Side-chain edits to a nanobody directed at a gas vesicle protein

The target is a gas vesicle protein from the Patescibacteria group, and the sequence used may represent a single domain of it.

Target sequence: MISQVRDKVRKFLKETLEAEGEVRVVEIDKTNDGWEAIAEVAEINQYLATIKPEYRVFEKRLYTVKLNSDLEVSSYRQGGGGEKAREE

Starting nanobody (VHH) sequence: QVQLVETGGGLVQAGGSLRLSCAASGNIFSIVDMGWFRQAPGKQRELVAAIIDDGLTVYADSVKGRFTISRDNTKGSVYLQMNSLKPEDTAVYYCAAELPGSKNLTPDYWGRGTQVTVSS

In silico complex, binder last:
Amino acid sequence: MISQVRDKVRKFLKETLEAEGEVRVVEIDKTNDGWEAIAEVAEINQYLATIKPEYRVFEKRLYTVKLNSDLEVSSYRQGGGGEKAREE
Amino acid sequence: QVQLVETGGGLVQAGGSLRLSCAASGNIFSIVDMGWFRQAPGKQRELVAAIIDDGLTVYADSVKGRFTISRDNTKGSVYLQMNSLKPEDTAVYYCAAELPGSKNLTPDYWGRGTQVTVSS
């Protein structure tokens, strides 16, 4: 159940962001309508990678993902906690 | 197979504390999630708290700040420290566990339950 939320969030963010780095779920909350998770994603700094390939640097960014009670992702946003989710 | 046995339930006055313990046996090193659910008479079973093997925890809003879940992976045990108990916490508390790769929306294994009764 909780590990299923974590795994779905990791898969969703890895695919949606085309992330080459690690996706690590750091917080899960049960909501009335389902679940809310915060994940840390290692993403390539595109400006540095464009300058030289040896400048491939991972930067850690936070994302908030909401899921319904059927464990389907309903929205996500960049940022952790307290802000409105980006609707897709 | 995994078997779960709850202990630590009982009768306590409001404002008191209880600590529930759940011992797992069998294939305990395959367990990913462990947690506590509760069911009051005439109500549906609800999640109270859960913890996964990397230490991530989840709490129901009604128990946040009062209940603390912890886990001993070497023993296959999970614990629920319940402080500031209220009559509304009265229920049968069930230990539950889930294995990797489960596609069920509910846990795979359940204990027999332990009664917690909070008197006013």

The site on the target comprises the N-terminal Met1, a helix bearing Ile2, Ser3, Gln4 and Arg6, strand residues Val25 to Lys30 and Trp35, and loop residues Thr31, Ser69 and Leu71. Numbering runs sequentially along each chain rather than by an antibody scheme. All structures and outcomes described here are computed, and none is measured. Every edit is in the binder, and each mutant is built on and compared with the reference, meaning the best design so far, initially the starting nanobody.

The first mutant changes Asp33 to Tyr in CDR1, and its predicted binding is worse than that of the reference. Asp33 hydrogen bonds to target Ser3 and to the backbone of target Ile2 and Ser3, whereas the mutant cannot be placed confidently on the target. A carboxylate suits the exposed backbone NH groups at the start of a helix, and a bulky phenol is probably a poor substitute.

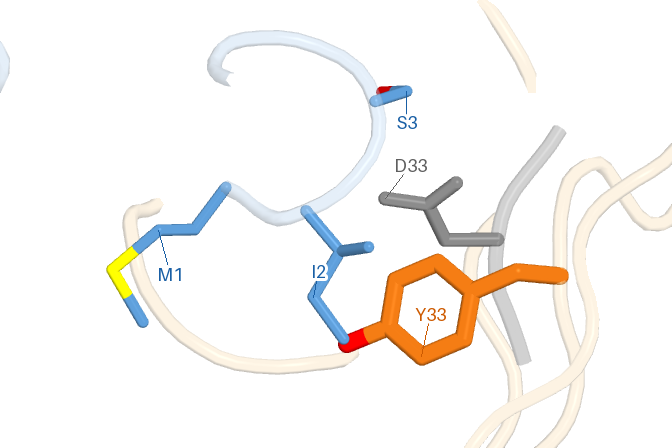
Asp33 to Tyr is shown beside target Met1, Ile2 and Ser3, with the old side chain in gray, the new one in orange and target residues in blue. Each close-up shows one of several predicted models, with close polar atoms joined by dashes; the text goes by what most predictions agree on, which may be fewer bonds.

Together, Val32 to Ile in CDR1, Thr57 to Lys in CDR2 and Glu98 to Lys in CDR3 appear, by prediction, to impair binding. In the reference, Val32 grazes target Ser3 and Arg6, Thr57 grazes target Ile28, and Glu98 hydrogen bonds to target Gln4 and the Met1 backbone. No reliable complex emerges for the mutant. Lys98 may be unwelcome near the target's positively charged amino terminus, but the edits are not tested separately.

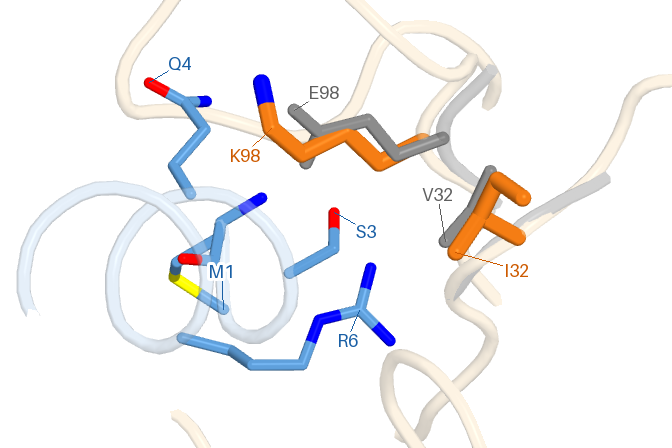
Glu98 to Lys and Val32 to Ile are laid onto the reference pose near target Met1, Ser3, Gln4 and Arg6.

Should the binder carry Ile52 to Lys in CDR2, with Ser102 to Val and Leu105 to Thr in CDR3, its affinity is expected to fall. Ile52 packs against target Ile2, Ser3 and Arg6, Leu105 rests on target Leu71, and Ser102 only brushes target Gln4. The mutant's placement is uncertain. Plausible costs are a positive charge beside target Arg6 and less hydrophobic surface against target Leu71.

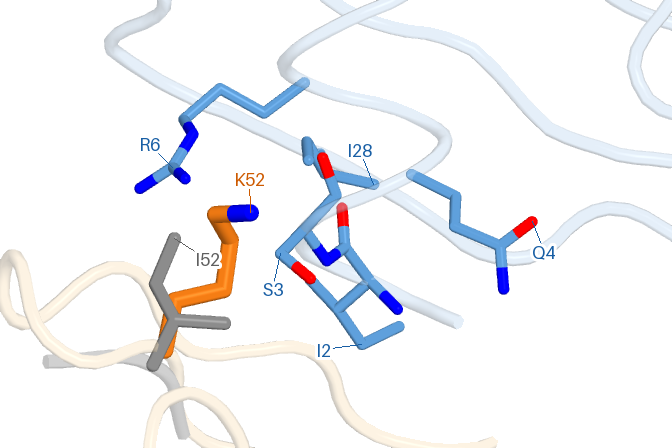
Ile52 to Lys is laid onto the reference pose among target Ile2, Ser3, Arg6 and Ile28.

Given Val58 to Ala in CDR2, predicted binding rises. Alanine keeps the packing against target Ile2 and Ile28. Elsewhere, binder Leu47 gains contact with target Lys30 and binder Leu56 with target Arg6 and Val25, although binder Asp53 loses its salt bridge to target Arg6. The smaller side chain seems to let this face of the nanobody settle closer to the target strand. This mutant becomes the reference.

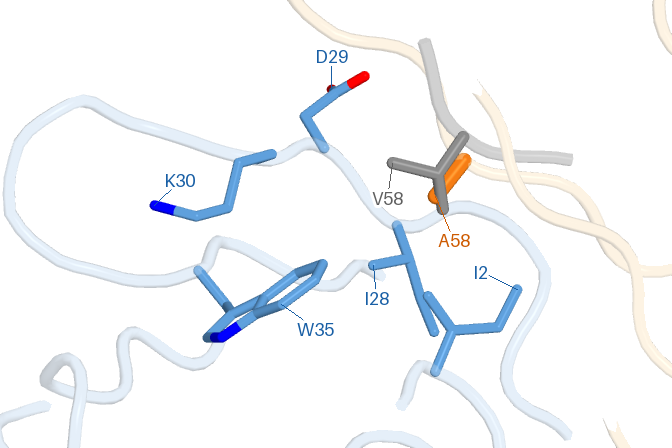
Val58 to Ala is shown with target Ile2, Ile28, Asp29, Lys30 and Trp35.

For Val32 to Tyr with Ala58 to Lys, the computed result is that binding deteriorates sharply. Val32 has only marginal contact with target Ser3, while Ala58 sits against target Ile2 and Ile28, and the mutant yields no dependable arrangement. A long, charged lysine probably fits badly in that close hydrophobic space, though the tyrosine may also contribute.

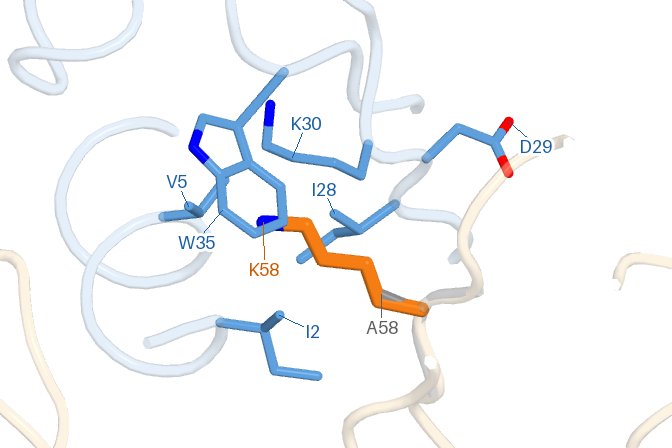
Ala58 to Lys is laid onto the reference pose near target Ile2, Val5, Ile28 and Trp35.

Against the reference, Asp33 to Tyr combined with Ala50 to Ile in CDR2 likely loses by a wide margin in predicted binding. Asp33 again supplies hydrogen bonds at the start of the target helix, and Ala50 lies against target Ile2. The mutant's position is unresolved. Isoleucine could crowd the contact, but Tyr33 is already unfavorable alone in the starting design, so the share of Ile50 is unknown.

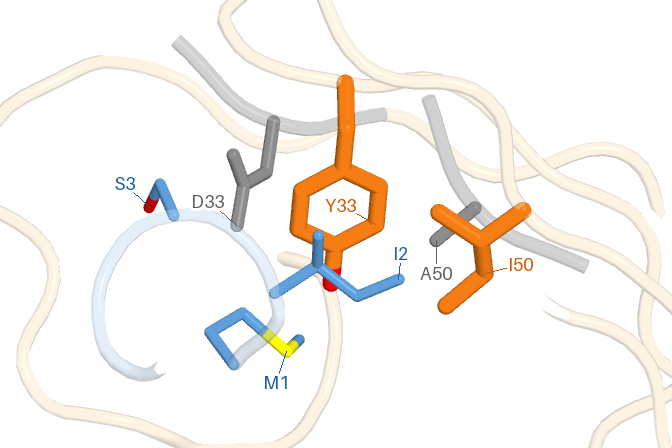
Asp33 to Tyr and Ala50 to Ile are shown with target Met1, Ile2 and Ser3.

The next mutant changes Leu56 to Trp and Tyr59 to Ile in CDR2, and Ser102 to Tyr in CDR3, and its predicted binding is far worse. In the reference, Leu56 nestles among target Arg6, Val25, Val26 and Ile28, Tyr59 skims target Ile28 to Lys30, and the Ser102 backbone hydrogen bonds to target Gln4. No trustworthy complex is obtained. Tryptophan may be too large for the space leucine fills, although the other edits cannot be excluded.

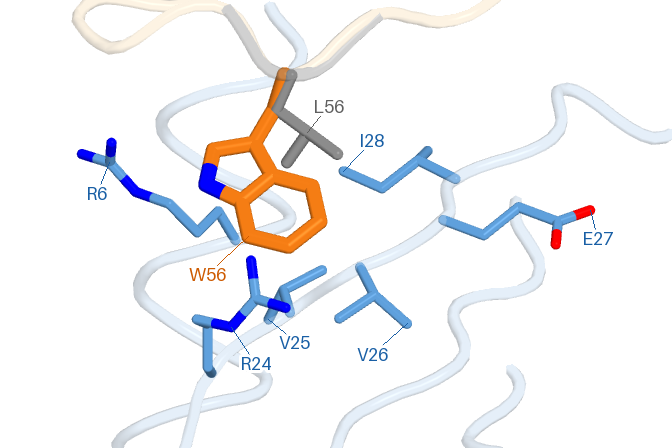
Leu56 to Trp is laid onto the reference pose beside target Arg6 and the strand from Arg24 to Ile28.

Tyr59 to Leu alone appears to have essentially no effect on predicted binding. Tyrosine makes only glancing contact with the target, and the leucine mutant shows a backbone-to-backbone hydrogen bond with target Lys30. Such a bond needs no particular side chain, which may explain the tolerance. The reference keeps Tyr59.

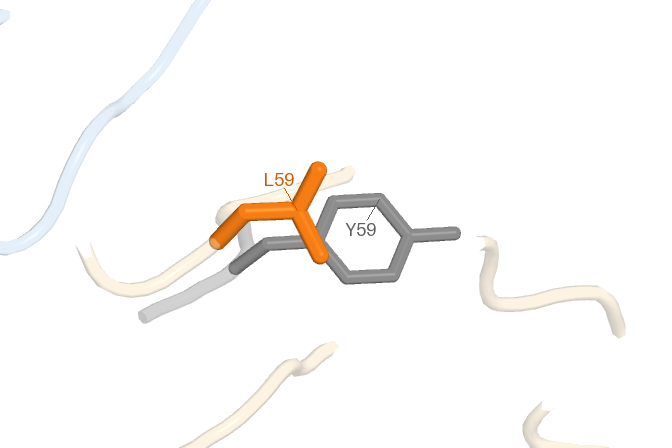
Tyr59 to Leu is shown with no target residue close enough to be drawn.

Should the binder carry Glu98 to Ile and Lys103 to Leu, both in CDR3, its modelled affinity falls. Glu98 packs against target Met1 and hydrogen bonds to its backbone and to target Gln4, while Lys103 has only slight contact with Gln4. The mutant finds no convincing placement. A branched hydrocarbon at position 98 may suit these polar groups poorly, but its effect is not separated from that of Leu103.

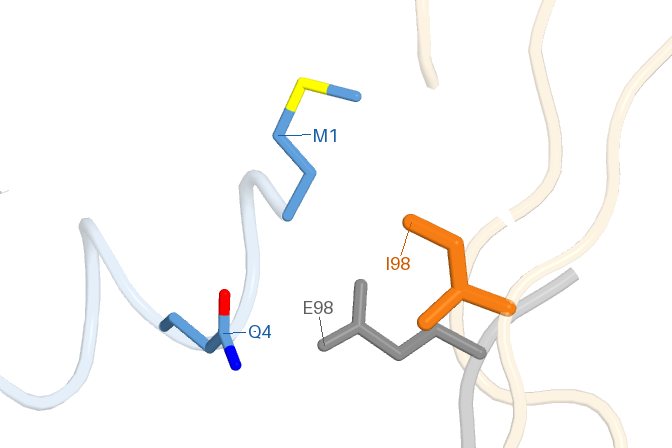
Glu98 to Ile is shown with target Met1 and Gln4.

Given Asp33 to Ile and Tyr59 to Lys, predicted binding drops. The reference has Asp33 bonded to the start of the target helix and Tyr59 at the edge of the interface, and the mutant cannot be positioned with confidence. The isoleucine side chain accepts no hydrogen bonds, so the result is consistent with a need for aspartate, although Lys59 may add to the loss.

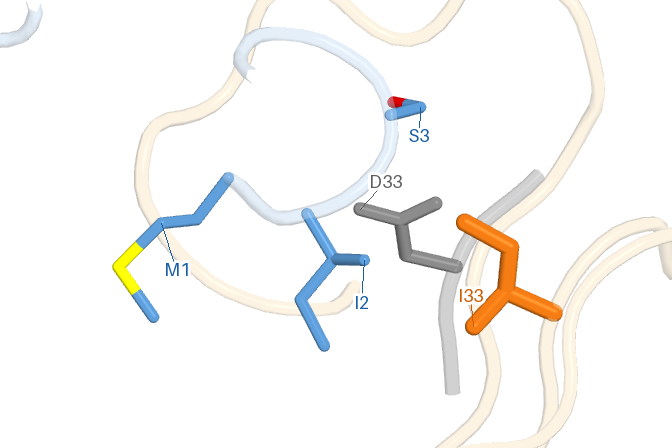
Asp33 to Ile is shown with target Met1, Ile2 and Ser3.

For Val32 to Glu with Glu98 to Ser, the computed result is that binding improves. Where valine only grazes target Ser3, Glu32 packs against it, hydrogen bonds to it and forms a salt bridge with target Arg6. Ser98 gives up the glutamate's hydrogen bonds and retains only faint contact with target Met1, so those bonds are dispensable in this setting. The new acidic contact is a plausible source of the gain, but neither edit is isolated. Both are carried into the new reference.

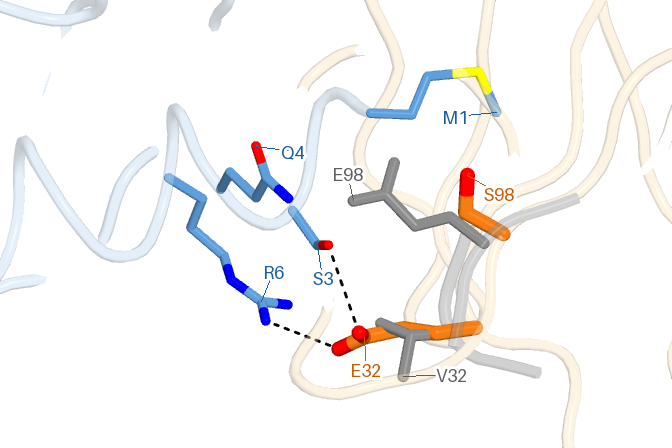
Val32 to Glu and Glu98 to Ser are shown with target Met1, Ser3, Gln4 and Arg6.

Against this reference, Asp54 to Glu in CDR2 with Ala58 to Val likely loses heavily in predicted binding. Glu54 keeps the salt bridge to target Arg6 and adds another to target Arg10, and Val58 touches target Asp29 as well as Ile2 and Ile28. However, the backbone hydrogen bonds that binder Tyr59 and Asp61 make to target Lys30 in the reference disappear, as does the unfavorable proximity of Asp61 to target Asp29. Valine may hold the chains apart, in keeping with the earlier comparison at position 58, and the added salt bridge does not rescue the pair.

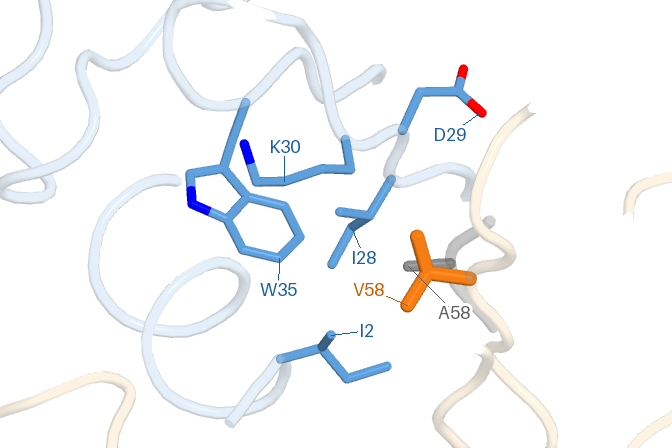
Ala58 to Val is shown with target Ile2, Ile28, Asp29, Lys30 and Trp35.

Another mutant changes Glu32 to Arg and Leu56 to Ile, and its predicted binding is far worse. It has no reliable pose to compare with the reference, in which Glu32 engages target Ser3 and Arg6 and Leu56 packs between target Arg6 and the strand. Arginine would be expected to repel target Arg6, and isoleucine, branching nearer the backbone, may not reproduce the fit of leucine.

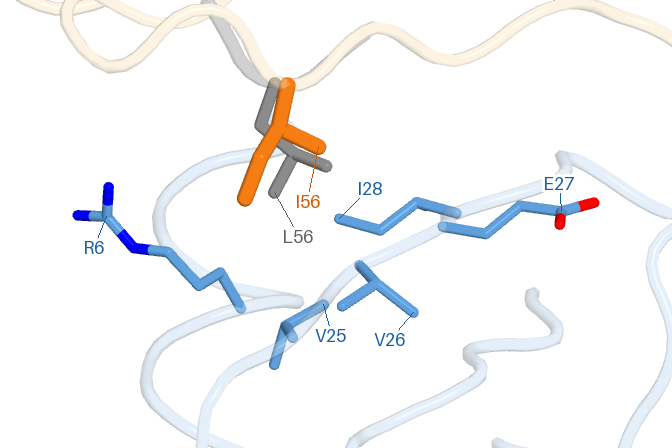
Leu56 to Ile is shown with target Arg6 and Val25 to Ile28.

Thr57 to Leu with Leu105 to Tyr appears to impair predicted binding severely. Thr57 lies at the fringe of target Ile2 and Ile28, and Leu105 packs against target Leu71. The mutant's docking remains uncertain. A larger, more polar ring may disturb the leucine pairing, but the contacts do not establish which edit is responsible.

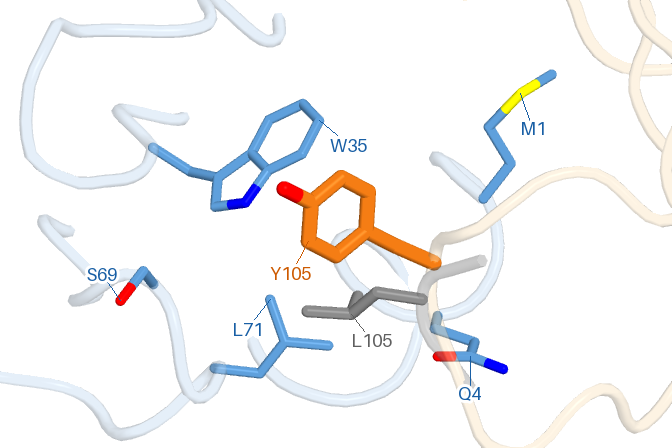
Leu105 to Tyr is shown with target Met1, Gln4, Trp35, Ser69 and Leu71.

Should the binder carry Leu99 to Arg, Pro100 to Arg and Asn104 to Ser, all in CDR3, its affinity is predicted to rise. Positions 99 and 100 make no persistent target contact before or after, and Ser104 keeps the backbone hydrogen bond that asparagine makes to target Gln4. The contacts therefore do not explain the gain, which might reflect loop shape or overall charge. All three edits enter the reference.

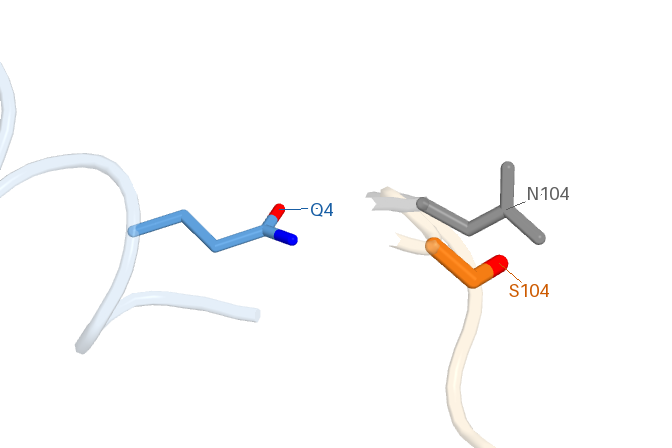
Asn104 to Ser is shown with target Gln4.

Given Met34 to Arg in CDR1, Ala58 to Glu and Tyr59 to Leu, predicted binding drops steeply. In the reference, Met34 scarcely reaches target Met1, Ala58 packs against target Ile2 and Ile28, and the Tyr59 backbone bonds to target Lys30. No credible complex results. Since Leu59 alone is neutral in an earlier background, suspicion falls on the others: Glu58 would put a charge against hydrophobic residues near target Asp29, and Arg34 occupies a position usually buried in the nanobody fold.

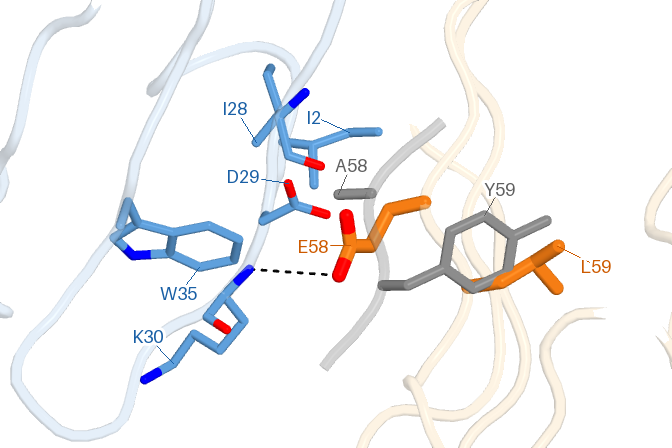
Ala58 to Glu and Tyr59 to Leu are shown with target Ile2, Ile28, Asp29, Lys30 and Trp35.

The best design overall carries Val32 to Glu, Val58 to Ala, Glu98 to Ser, Leu99 to Arg, Pro100 to Arg and Asn104 to Ser. Its predicted binding is far better than that of the starting nanobody, and its modelled interface is moderately confident.

Final sequence: QVQLVETGGGLVQAGGSLRLSCAASGNIFSIEDMGWFRQAPGKQRELVAAIIDDGLTAYADSVKGRFTISRDNTKGSVYLQMNSLKPEDTAVYYCAASRRGSKSLTPDYWGRGTQVTVSS

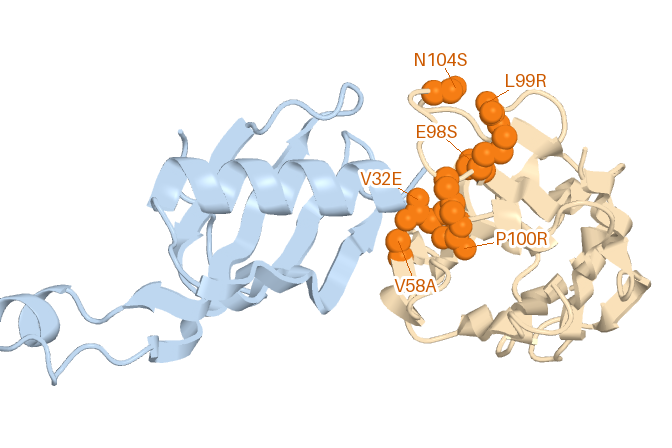
The whole final complex is shown with the target in pale blue, the binder in pale orange and the side chains that differ from the start as orange spheres.

The predictions favor a binder that meets the target's N-terminal helix with acidic side chains: Asp33 at the backbone of target Met1 to Ser3, Glu32 at target Ser3 and Arg6, and Asp54 at target Arg6. They favor a close hydrophobic fit around target Ile2 and Ile28, supplied by Ala50, Ile52, Leu56 and a small residue, alanine, at position 58. Binder Phe37 and Pro107 cover target Met1, Leu47 meets target Lys30 and Trp35, Leu105 meets target Leu71, and Lys64 pairs with target Glu27 and Asp29. Backbone hydrogen bonds join binder positions 59 and 61 to target Lys30 and positions 102 to 104 to target Gln4, and some side-chain variation is tolerated at 59 and 104. The predictions disfavor tyrosine or isoleucine in place of Asp33, larger or charged residues at 58, positive charge facing target Arg6, and the replacements tried for Leu56 and Leu105, although most of these cautions rest on mutants with several edits.